An arginine on a helix stands out at this binding site on the Roadblock/LC7 domain-containing protein of a Myxococcales bacterium, with both acidic and basic side chains of an antibody Fv gathered around it. Every structure and binding outcome here is a computed prediction, and none has been measured.

Target sequence: MSLDSTLAEFMSAGSGILGVALMDGDGIPIAETTQPEAGALLPEGEMSTLAVEFERVLGEADKAADAVVGGPLRETQIFMARFSLFFTRVADGLTLVVALEPNGNLGKARYLIRRKILDIREEIEVPQQLIAD

Starting Fv: VH: QVQLQQPGSELVRPGASVKLSCKASGYTSTSRLFHWVKQRPGQGLEWIGNIFEDFKYTNYNEKFKRKATLTVDTSSNTAYMELSSLTSEDSAVYFCTVNPIDYWGQGTSVTVSS VL: DVVMTQTPLSLPVSLGDQASISCRSSQSRLDAFGEYNLHWYLQKPGQSPKLLIYKVSNRASGVPDRFSGSGSGTDFTLKISRVEAEDLGVYFCSQGTFSSVTFGGGTKLEIK

Binder residues carry the prefix VH or VL and are numbered sequentially along each chain; unprefixed residues belong to the target. Each mutant is compared with the template, the best design so far.

VL D31, in CDR-L1, lies near the similarly charged E125. What does VL D31N do?

Result: Predicted affinity stays about level, and the template is kept. The asparagine removes the charge conflict and touches D92, but VH N99 loses contact with I124, which may offset any benefit.

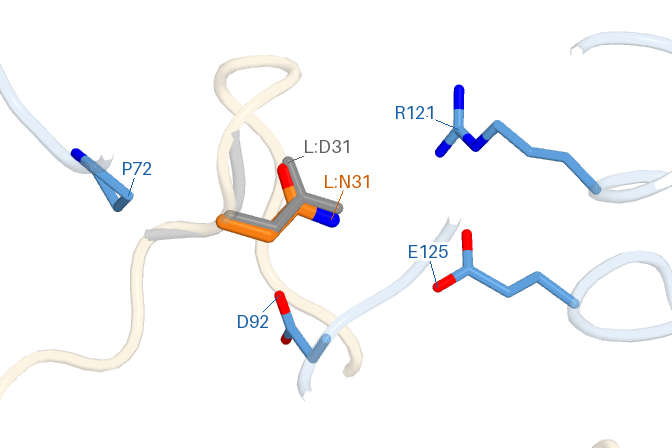
VL D31N near P72, D92, R121 and E125, with the old side chain gray, the new one orange and target residues blue. Each close-up shows one of several predicted models, with close polar atoms joined by dashes; the description keeps to bonds found in a majority of the models.

VL L30, in the same loop, only grazes P72. What follows from VL L30S?

Result: Predicted affinity falls sharply, so the leucine stays. The mutant cannot be placed reliably on the target. So faint a contact does not explain this; perhaps the leucine supports the shape of CDR-L1.

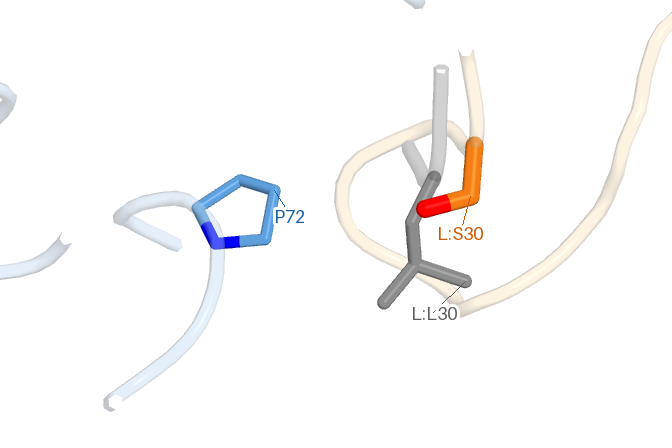
VL L30S beside target P72.

VH G26, in CDR-H1, just brushes A132. How does VH G26F fare?

Result: There is little change in predicted affinity, and the glycine is retained. The ring finds no stable partner, while VH Y103 lets go of Q129 and VL Y54 of L130, apparently at little cost.

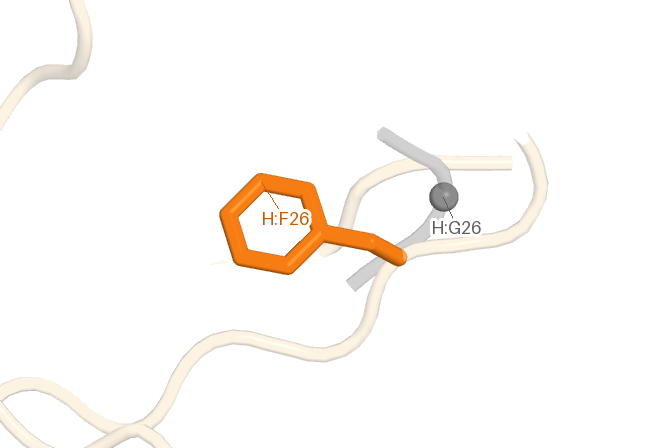
VH G26F, with no target residue close enough to draw.

VL S99, in CDR-L3, makes no consistent contact with the target. What happens with VL S99Q?

Result: Predicted affinity rises, and this mutant becomes the template. Glutamine rests against D24 and hydrogen bonds to the backbone of G25, although VL L51 loses P127. The longer side chain probably spans a gap that serine could not.

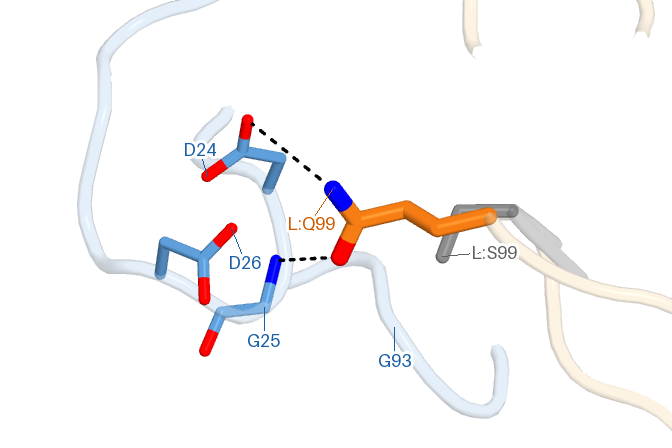
VL S99Q with target D24, G25, D26 and G93.

VH D54, in CDR-H2, touches S2 and hydrogen bonds to the L3 backbone. What is the effect of VH D54I?

Result: Predicted affinity holds steady, and the template stands. Isoleucine gives up that bond and leans on D4, while VH N99 trades its bond to the I124 backbone for contact with Q128. The aspartate's bond seems dispensable.

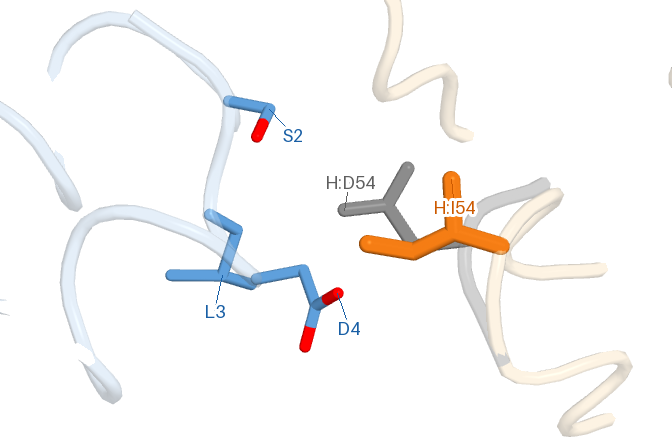
VH D54I with target S2, L3 and D4.

VL F33, in CDR-L1, lies against R74, R89, V90 and R121. What does VL F33Y bring?

Result: A rise in predicted affinity makes this the new template. Tyrosine leaves V90 but keeps all three arginines and adds a hydrogen bond to the R89 backbone; VL L51 also regains P127. The ring likely suits the arginines' flat ends and aliphatic stems, with the hydroxyl supplying a polar anchor.

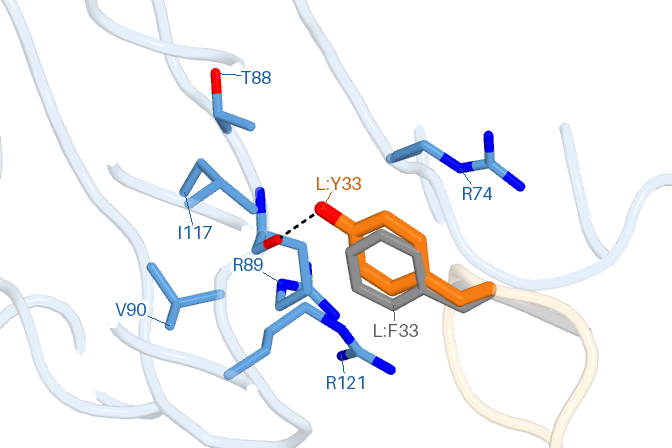
VL F33Y among target R74, T88, R89, V90, I117 and R121.

VH S31, in CDR-H1, contacts L3. How does VH S31F compare?

Result: Predicted affinity is essentially unchanged, so the serine remains. Phenylalanine reaches a hydrophobic patch of L3, L22, L94, I120 and I124, and its backbone bonds to E123. VH T30 gains L3, but VH F55 loses I30. The contacts leave it unclear why so much new packing brings no gain.

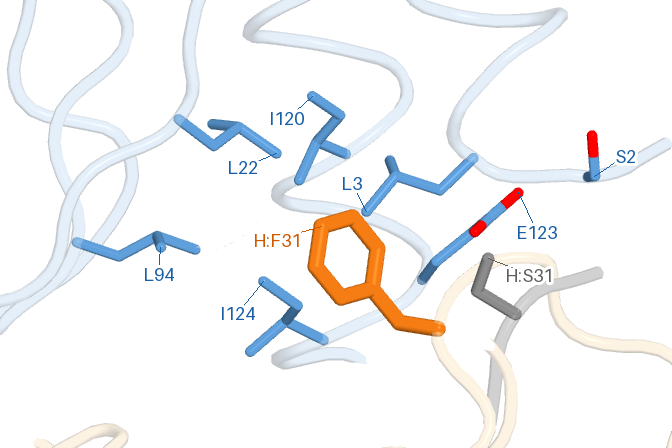
VH S31F with target L3, L22, L94, I120, E123 and I124.

VL Y33 sits among R74, R89 and R121, bonded to the R89 backbone. What comes of VL Y33R?

Result: Predicted affinity falls steeply, and the tyrosine is kept. No dependable binding arrangement emerges. A likely cause is that the mutation removes the ring and puts a positive charge among three others.

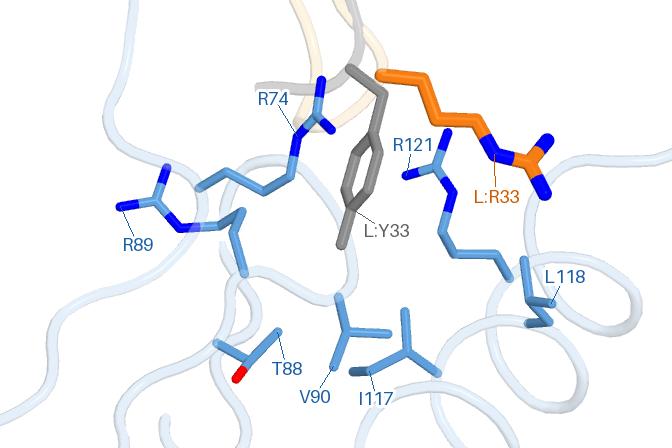
VL Y33R, drawn in the template's pose, near target R74, R89 and R121.

Next door, VL A32 touches R74 and R89, and its backbone hydrogen bonds to R74. What about VL A32D?

Result: The fall in predicted affinity is large, and the template is unchanged. Aspartate keeps its hold on R74 and forms a salt bridge with R89. However, VL Y33 loses its packing against both arginines while gaining V90, and VL F98 loses its backbone bond to D92. The new charge pair seems to disturb more valuable contacts.

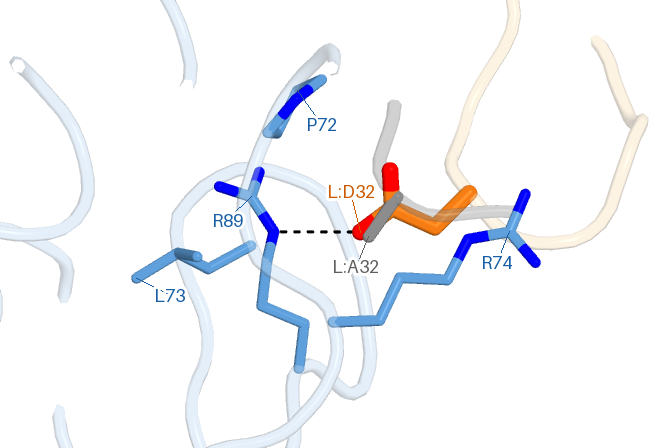
VL A32D with target P72, L73, R74 and R89.

The framework residue VL Y54 rests on P127, in the target's C-terminal tail. Where does VL Y54I lead?

Result: Predicted affinity is much the same, and the mutation is not adopted. Isoleucine meets V126, L130 and I131. VL N58 and VL S61 also pick up tail contacts, and VH D54 bonds to the D4 backbone, but VH D102 and VH Y103 lose contacts around P127 and Q128. The tail appears to settle into a comparable alternative fit.

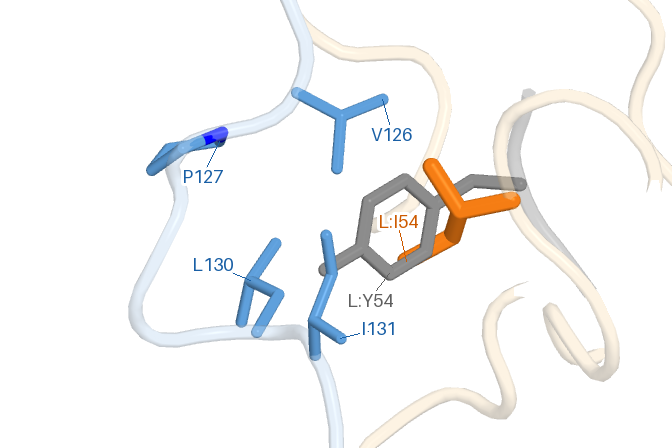
VL Y54I with target V126, P127, L130 and I131.

VL Q99 contacts D24 and bonds to the G25 backbone. What does VL Q99L do?

Result: Predicted affinity hardly moves, so glutamine stays. Leucine turns to D92 and G93, and VH F52 gains I124, while VL T97 loses its contact with D92 and VL F98 its backbone bond there. Since leucine roughly matches glutamine, reach may matter more here than a particular hydrogen bond.

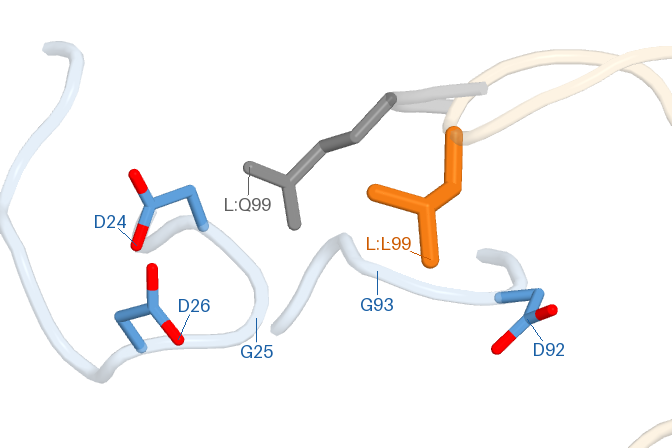
VL Q99L with target D24, G25, D26, D92 and G93.

VH F52, in CDR-H2, presses against L3. What is the outcome of VH F52L?

Result: Predicted affinity rises, and the mutation joins the template. Leucine still touches L3, so the local contacts do not explain the gain. Farther away, VH Y27 meets Q128 and VH Y103 hydrogen bonds to Q129; the smaller side chain may let VH seat itself better.

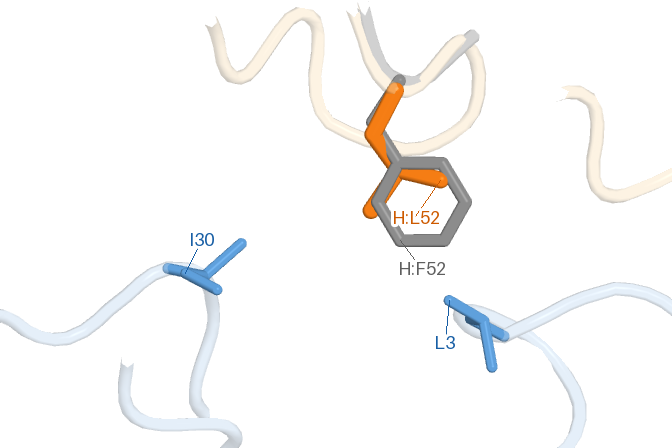
VH F52L with target L3 and I30.

VH D54 lies against L3 and bonds to its backbone. How does VH D54E turn out?

Result: Predicted affinity remains about equal, and aspartate is retained. Glutamate touches S2, L3 and D4, hydrogen bonding to S2 and the backbones of the other two. It also brings its charge close to that of D4, which may cancel the extra bonds.

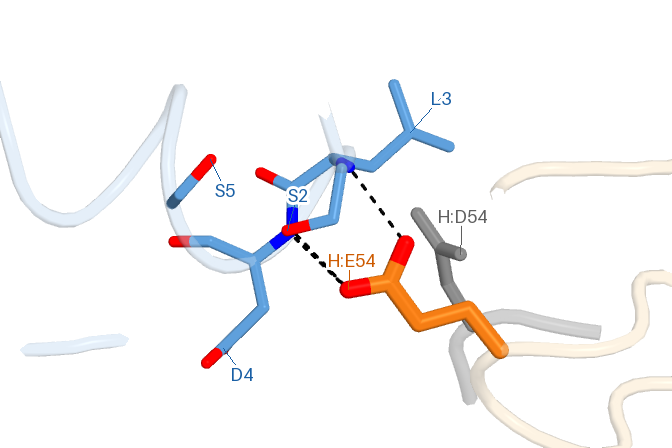
VH D54E with target S2, L3, D4 and S5.

VL V56, in CDR-L2, has no lasting contact with the target. What happens with VL V56A?

Result: No real shift in predicted affinity appears, and the valine stays. Alanine makes no steady contact either. VL L30 gains P72, while VH S29 loses its bond to E123 and VH Y103 releases Q129, apparently with little net effect.

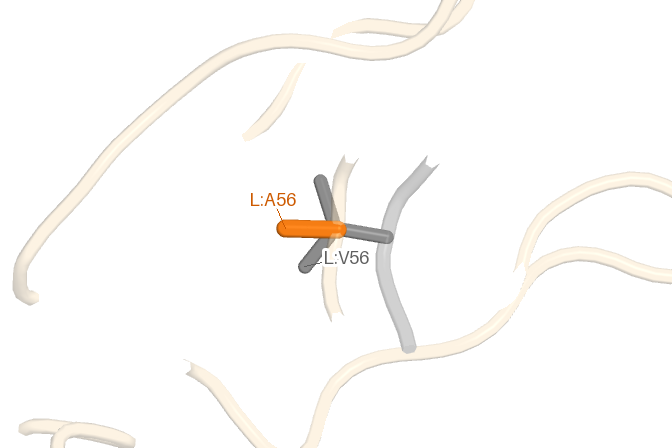
VL V56A, with no target residue within drawing range.

The best design combines VL S99Q, VL F33Y and VH F52L. Its predicted affinity is far above that of the starting Fv, and its interface is modelled with confidence.

Final Fv: VH: QVQLQQPGSELVRPGASVKLSCKASGYTSTSRLFHWVKQRPGQGLEWIGNILEDFKYTNYNEKFKRKATLTVDTSSNTAYMELSSLTSEDSAVYFCTVNPIDYWGQGTSVTVSS VL: DVVMTQTPLSLPVSLGDQASISCRSSQSRLDAYGEYNLHWYLQKPGQSPKLLIYKVSNRASGVPDRFSGSGSGTDFTLKISRVEAEDLGVYFCSQGTFQSVTFGGGTKLEIK

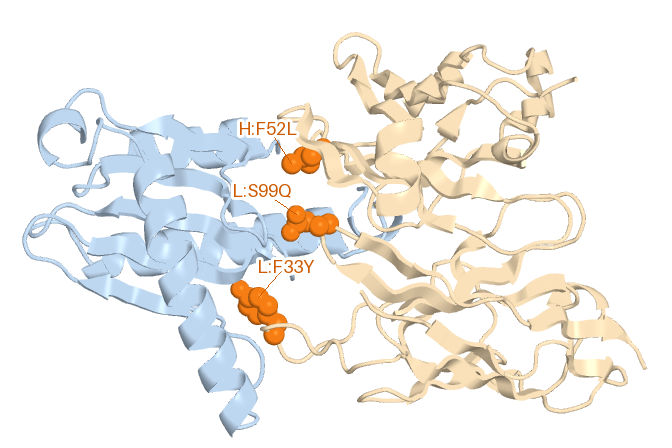
The final complex, with the target pale blue, the binder pale orange and side chains that differ from the start as orange spheres.

What, then, does this target want? At the cluster of R74, R89 and R121, the predictions favor an aromatic ring at VL 33, preferably tyrosine, which also bonds to the R89 backbone. They favor keeping a small alanine at VL 32 and leucine at VL 30. Between D24 and the D92 loop, they prefer glutamine or leucine to serine at VL 99, beside VL F98, which covers I30 and L94. Against L3 they prefer leucine to phenylalanine at VH 52, while VH F55 and VH Y57, never varied, cover I30 and its surroundings.

The tail from E125 to L130 is held by VH P100, VH D102, VH Y103, VL Y54 and VL K55, though its exact fit seems adaptable, and VH 54 accepts aspartate, glutamate or isoleucine. The predictions argue against arginine at VL 33, aspartate at VL 32 and serine at VL 30, all in CDR-L1. They also caution against judging a mutation by its own new contacts, since a salt bridge or a well-packed ring can come with losses among its neighbors.